Side-chain changes in a minibinder against nucleotide pyrophosphohydrolase

Target, a nucleotide pyrophosphohydrolase or one domain of it: MREKQKEVDAWISEHGGYWPPLSMLARLMEEVGELSREINLVYGMKKRKPEEKIKQIEDEMGDVLFNLICFANYLEIDLDKVFSDTMEKVQGKRS

Starting binder, 63 residues: SPPRLFVEALYDIIQRLIVRLGRKLFPGAARGDRRDRRGFRRFVRAASRELRRYYEEMMAALN

Folding the sequences together gives this model.
């Protein structure tokens, strides 16, 4: 994740810089909402969806990831650390 | 299930980022400033409610 954070930071710096923090949060929430909609289209029905619908989930995951990285970069958060803490919590409580 | 674990992880990560932003927006909360503590709690509660709504929608779809 650290290398991806550096890559996004370089791109953002070349393209006008980071948005105001509340605007970045709003965009992240918008992308999460779109991901939720795509998940419901595939898994909220009883029959399997076409491969095109699964591709749409992957695309929204990419948009969520990009905006999450921007947000973390602005907050100067190391996503490797955050992800490790989250995985410990999820695996320790769910496995 | 792997899809449900993904949604739980996403929720946890974004919740952590919301709290960190709240600390940045209301820095006096850690020092006991009553105004900042109130603002911090209001911000985190509102943002977390929006996130929880999406989380619940996704979890319902995944069973």
């Amino acid at each position: 994740m650290r290398e991806k954070q550096k890559e996004v930071d370089a791109w953002i710096s070349e393209h006008g810089g980071y948005w105001p923090p509340l605007s970045m949060l709003a965009r992240l929430m918008e992308e999460v909402g779109e991901l939720s909609r795509e998940i419901n289209l595939v898994y909220g029905m009883k029959k399997r969806k076409p491969e095109e619908k699964i591709k749409q989930i992957e695309d929204e995951m990419g948009d969520v990831l990009f905006n999450l990285i921007c947000f973390a970069n602005y907050l100067e958060i190391d996503l490797d650390k955050v992800f490790s803490d989250t995985m410990e919590k999820v695996q320790g409580k769910r496995s | 299930s792997p899809p449900r674990l993904f949604v739980e992880a996403l929720y946890d990560i974004i919740q952590r980022l919301i709290v960190r932003l709240g600390r940045k927006l209301f820095p006096g909360a850690a020092r006991g400033d009553r105004r900042d503590r109130r603002g911090f709690r209001r911000f985190v509660r509102a943002a977390s409610r929006e996130l929880r709504r999406y989380y619940e929608e996704m979890m319902a779809a995944l069973n």

The site is mostly helical and hydrophobic. Binder helix 1 lies along target Leu28, Val64, Leu68, Phe71, Leu75, Ile77, Val82 and Thr86, while helix 3 covers target Met29, Val32, Gly33, Ser36, Ile39, Asn40 and Tyr43. Every structure here is predicted, and each effect comes from a computed assessment of the interface rather than a measurement. Each round starts from the best design so far, called the parent sequence.

1. F6R+E8Y+I13V changes helix 1, where Phe6 rests on target Leu35 and Met61, Glu8 has no stable partner, and Ile13 meets target Leu68, Val82 and Thr86. Once these changes are introduced, predicted binding is weaker, so they are dropped. Tyr8 reaches target Lys89, Val90 and Lys93, and Val13 keeps the same neighbours, but Arg6 loses both contacts. Trading a packed ring for a charge is the likeliest cost, though it is not isolated.

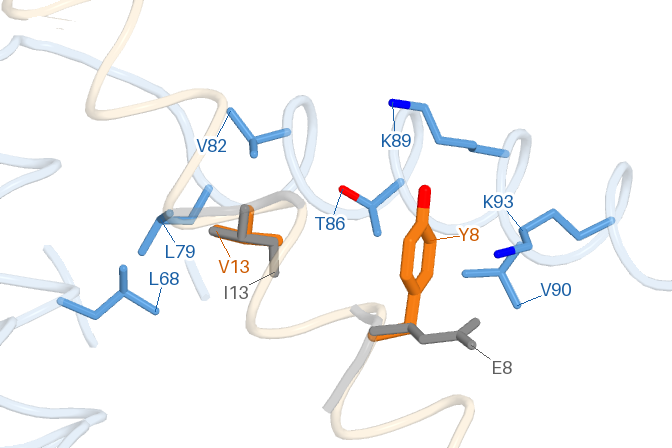
I13V and E8Y near target Leu68, Val82, Thr86, Lys89 and Lys93, with old side chains gray, new ones orange and target residues blue. Throughout, dashed lines are the polar contacts of just the one model drawn; the text goes by what most predictions agree on, which may be fewer bonds.

2. E57S shortens a helix 3 residue that hydrogen-bonds to target Ser36. The change is predicted to make the binder bind better, and it enters the parent sequence. Ser57 bonds to target Asn40 instead, while binder Tyr54 settles against Ser36. A small polar group probably fits this spot more comfortably.

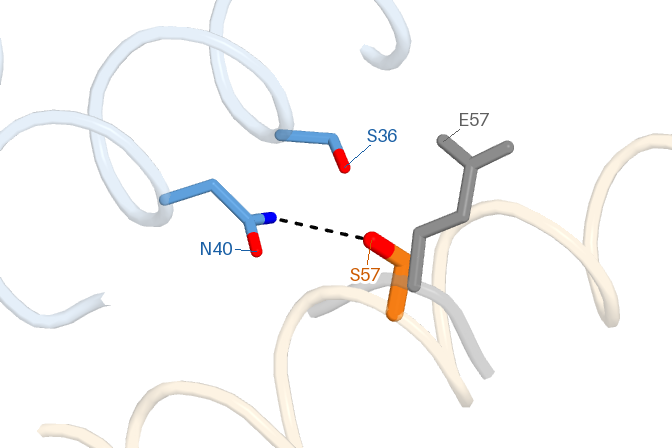
E57S beside target Ser36 and Asn40.

3. A9V+R16Y alters two helix 1 residues: Ala9 grazes target Thr86, and Arg16 skims target Val82, Asp85, Thr86 and Lys89. Modelled binding is improved relative to the parent sequence, and both are kept. Val9 packs against target Phe83 and Thr86, and Tyr16 against Ile77 and Val82. Extra hydrophobic burial may help, as may removing a positive charge near Lys89.

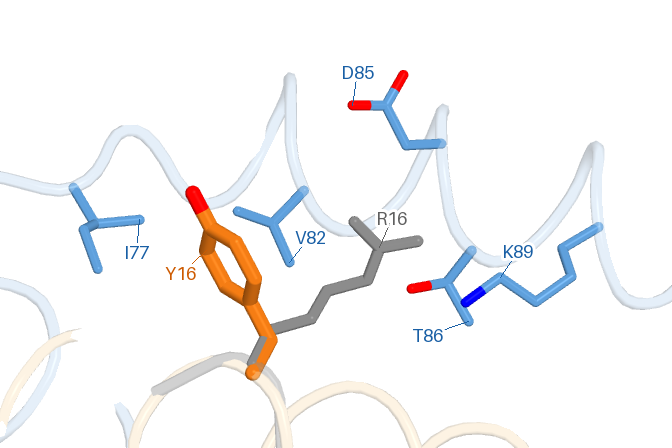
R16Y among target Ile77, Val82, Asp85, Thr86 and Lys89.

4. I14T+L21Q replaces helix 1 residues Ile14, which touches target Leu28, and Leu21, which sits among target Pro21, Leu25, Phe71 and Leu75. With these in place, the design becomes a far weaker binder in the prediction and is discarded. No reliable bound arrangement emerges. Polar groups are presumably costly to bury here, but either change could be responsible.

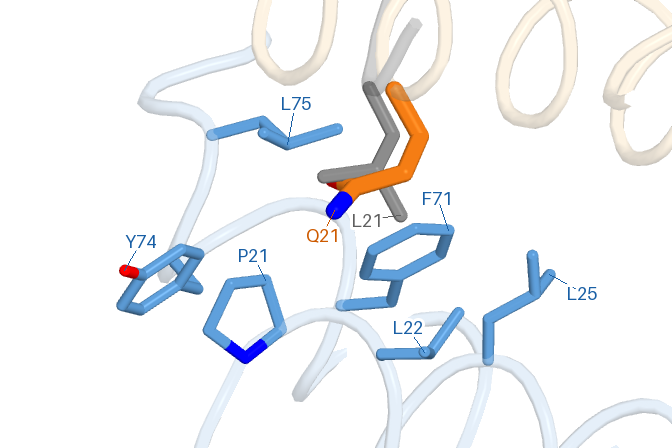
L21Q with target Pro21, Leu25, Phe71 and Leu75.

5. P3E replaces a proline at the start of helix 1 that only brushes target Tyr43. The binder is expected to bind about as before, so the parent sequence stands. Glu3 hydrogen-bonds to Tyr43, but such a bond may gain little over bonding to water.

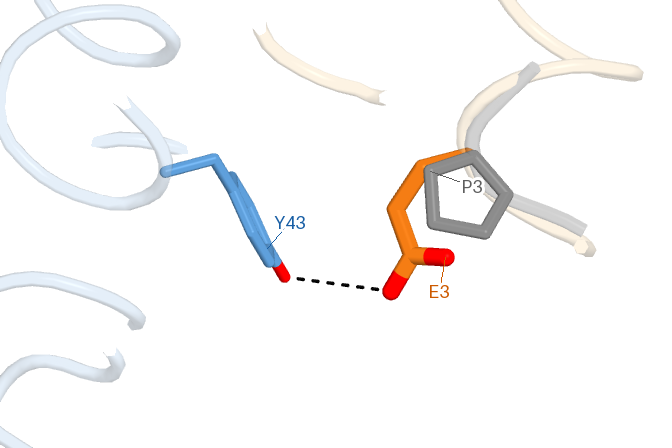
P3E next to target Tyr43.

6. L10E+I18R+K24L changes helix 1 residues that contact target Val64, Met29 and Tyr74, respectively. Computed binding is greatly weakened, and none is kept. The binder can no longer be placed with confidence. Putting charges against nonpolar surface at positions 10 and 18 is a plausible cause, although the three effects cannot be separated.

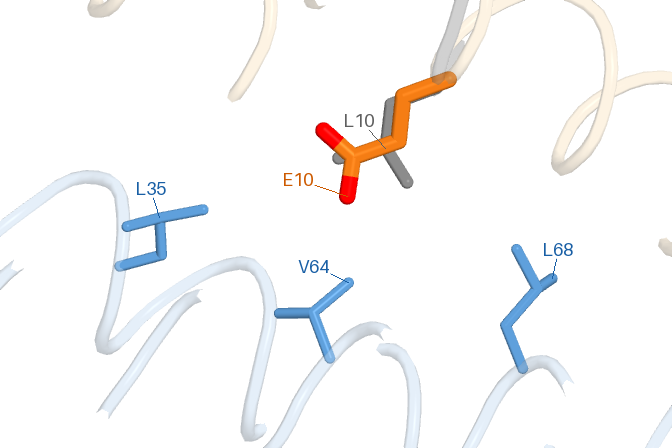
L10E with target Leu35, Val64 and Leu68.

7. Y54W swaps the helix 3 ring lying over target Val32, Gly33 and Ser36. Once it is introduced, predicted binding becomes far weaker, so tyrosine stays. There is no trustworthy complex to inspect. The larger indole may not fit so close to the target helix, or the tyrosine hydroxyl may matter.

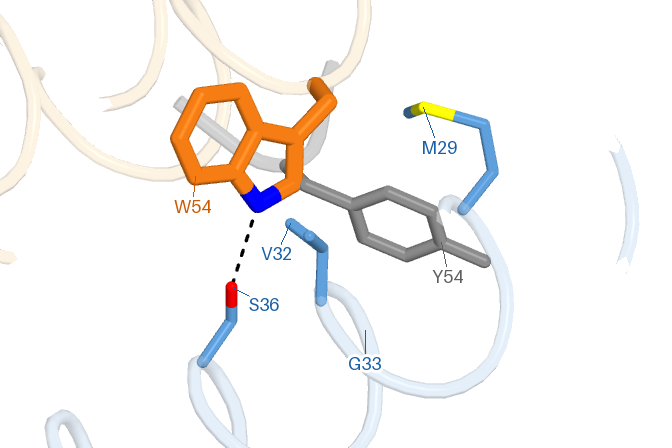
Y54W with target Met29, Val32, Gly33 and Ser36.

8. D12Q+Y16I+L17V returns to helix 1. Asp12 hydrogen-bonds to target Thr86 and forms a salt bridge with Lys89, Tyr16 covers target Ile77 and Val82, and Leu17 contacts target Leu68, Phe71, Ala72, Leu75 and Ile77. The set makes modelled binding worse and is dropped. Gln12 loses both polar interactions, Ile16 hardly reaches the target, and Val17 retains only Phe71. Any of these losses could contribute.

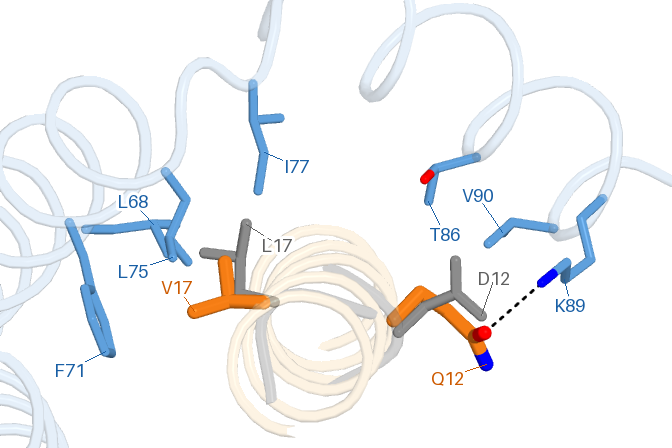
L17V and D12Q near target Leu68, Phe71, Leu75, Thr86 and Lys89.

9. V7I+A61Y enlarges Val7 on helix 1, which grazes target Ile39, and Ala61 on helix 3, which sits against target Asn40 and Tyr43. Predicted binding is much weakened relative to the parent sequence, which stays. Ile7 now packs against Ile39 and Tyr61 adds target Gly44, while binder Tyr54 leaves target Ser36. These contacts hardly explain so large a drop; perhaps the bulky ring displaces helix 3.

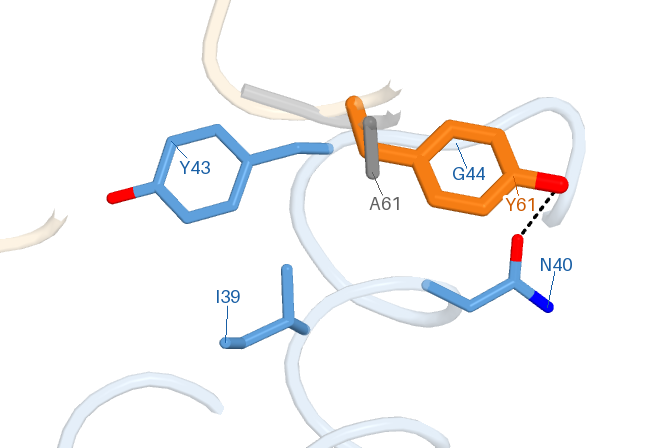
A61Y beside target Ile39, Asn40, Tyr43 and Gly44.

10. R20Q neutralizes a helix 1 residue leaning on target Ile77. The modelled binder becomes neither clearly tighter nor weaker, and Arg20 stays. Gln20 makes the same contact, suggesting that the side chain's carbons matter more than its charge.

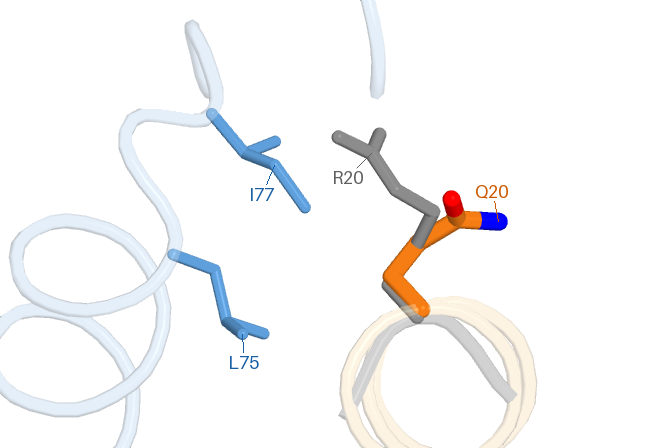
R20Q near target Leu75 and Ile77.

11. E8K+L25Q+E50Q alters binder Glu8, salt-bridged to target Arg94; binder Leu25, just touching target Pro21 and Leu22; and Glu50 on helix 3, against target Met29. Together they make little difference to predicted binding and are not kept. Lys8 loses the bridge, while both glutamines preserve the old contacts. These positions seem tolerant, unless opposing effects cancel.

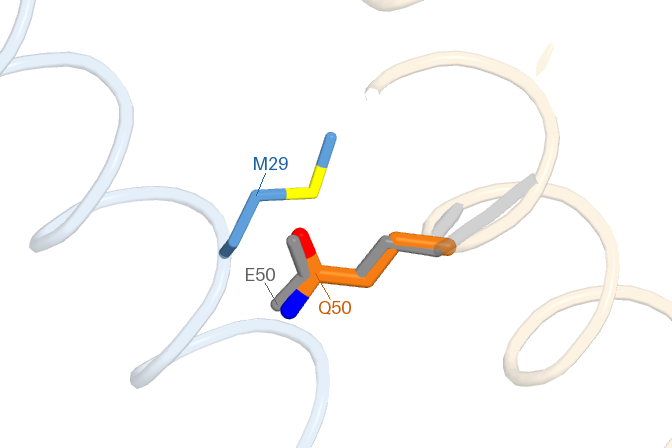
E50Q beside target Met29.

12. G39A adds a methyl group at a helix 3 position with no lasting target contact. Computed binding is essentially unchanged, as is the parent sequence. Ala39 also finds no partner, which probably explains the result.

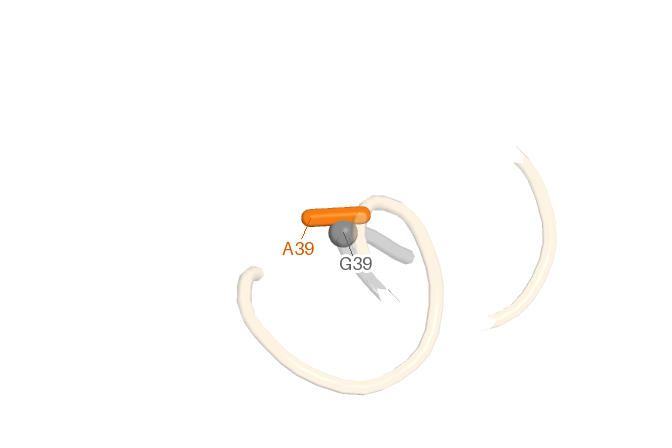
G39A, with no target residue close enough to draw.

13. K24R+M58I changes Lys24 on helix 1, against target Tyr74, and Met58 on helix 3, across target Leu35, Ser36 and Ile39. With both introduced, expected binding is weaker, and the pair is dropped. Arg24 adds a hydrogen bond to the Tyr74 backbone and touches target Leu75, but Ile58 misses Leu35. The shorter, branched side chain may lack methionine's reach.

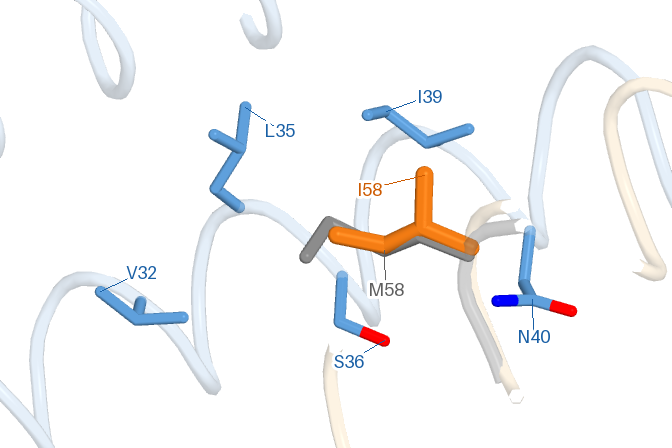
M58I among target Leu35, Ser36 and Ile39.

14. P3E+E8A+L17A changes three helix 1 residues: Pro3 near target Tyr43, Glu8 paired with target Arg94, and Leu17 in the hydrophobic patch around target Phe71. The combination is predicted to bind better and becomes the parent sequence. Glu3 bonds to and packs against Tyr43, Ala8 has no partner, and Ala17 keeps only Phe71. Elsewhere, binder Ile13 reaches target Phe83, Arg20 bonds to the target Leu75 backbone, and the binder's Asn63 backbone bonds to target Lys46. P3E alone was neutral, so the alanines probably contribute, perhaps by letting the helix settle differently. This also cautions against blaming round 8 simply on a smaller residue 17.

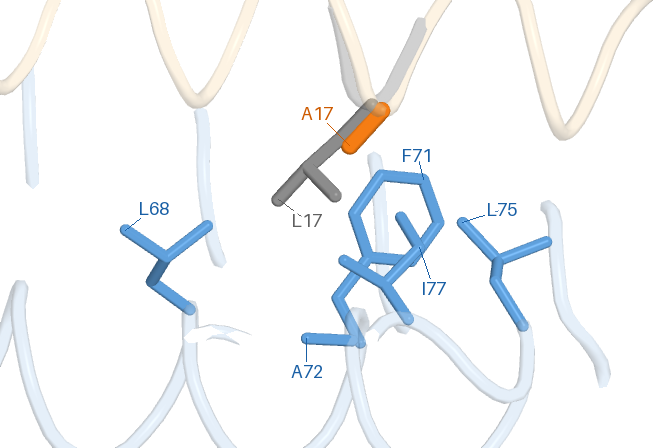
L17A with target Leu68, Phe71, Ala72, Leu75 and Ile77.

15. E3D+K24R makes conservative swaps at either end of helix 1, where Glu3 bonds to target Tyr43 and Lys24 rests on target Tyr74. Predicted binding is about level with the parent sequence, which stays. Asp3 keeps the hydrogen bond, and Arg24 bonds to the Tyr74 backbone and pairs with target Glu76. Since K24R appears tolerated here, M58I is the likelier cause in round 13.

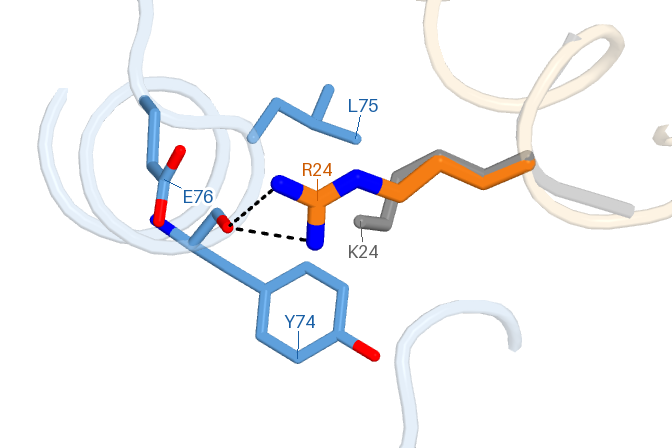
K24R beside target Tyr74, Leu75 and Glu76.

16. M58A+L62M alters helix 3, where Met58 spans target Leu35, Ser36 and Ile39, and Leu62 meets target Ile39 and Tyr43. The design becomes a weaker binder in the model and is set aside. Met62 keeps its partners, but Ala58 loses Leu35, and the hydrogen bonds from binder Glu3 and Asn63 disappear. Both replacements of Met58 lose Leu35, suggesting that this contact matters, though neither is tested alone.

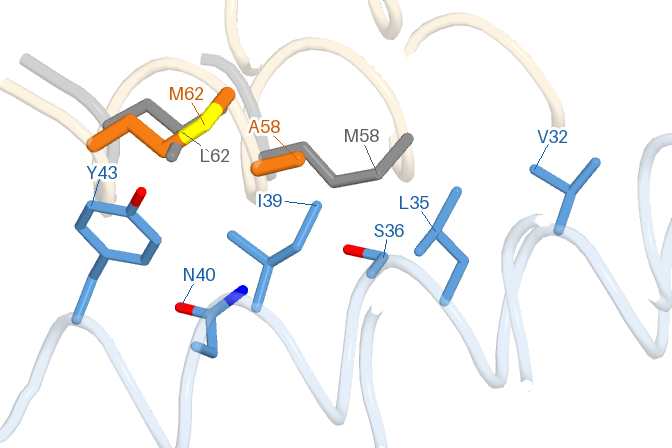
M58A and L62M near target Leu35, Ser36, Ile39 and Tyr43.

The best design comes from round 14 and carries P3E+E8A+A9V+R16Y+L17A+E57S. It is predicted to bind far better than the start, with a confidently modelled interface.

Final sequence: SPERLFVAVLYDIIQYAIVRLGRKLFPGAARGDRRDRRGFRRFVRAASRELRRYYESMMAALN

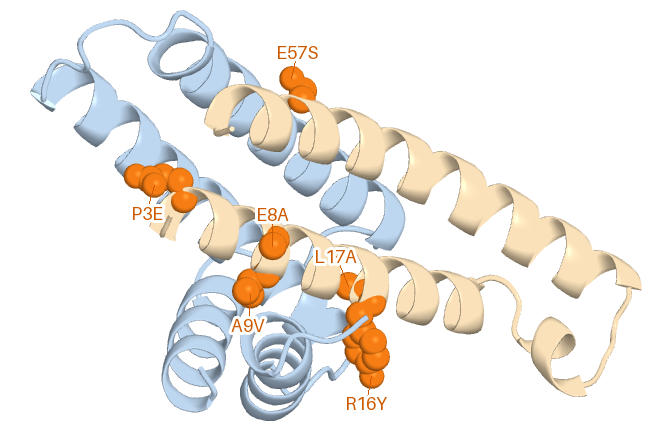
The final complex, with the target pale blue, the binder pale orange and side chains that differ from the start as orange spheres.

The predictions favor a hydrophobic face on binder helix 1, built from Phe6, Val9, Leu10, Ile13, Ile14, Tyr16 and Leu21, with Asp12 pairing with target Thr86 and Lys89. Alanine suffices at 17, at least alongside Glu3 and Ala8. On helix 3 they favor tyrosine over tryptophan at 54, a small polar serine at 57, and probably a long methionine at 58 and a small residue at 61. Much of this rests on combined changes, but the apparent things to avoid are polar or charged groups in the hydrophobic face and extra bulk at 54 or 61. Added polar contacts at the edges, as at binder positions 3 and 24, bring little predicted gain by themselves.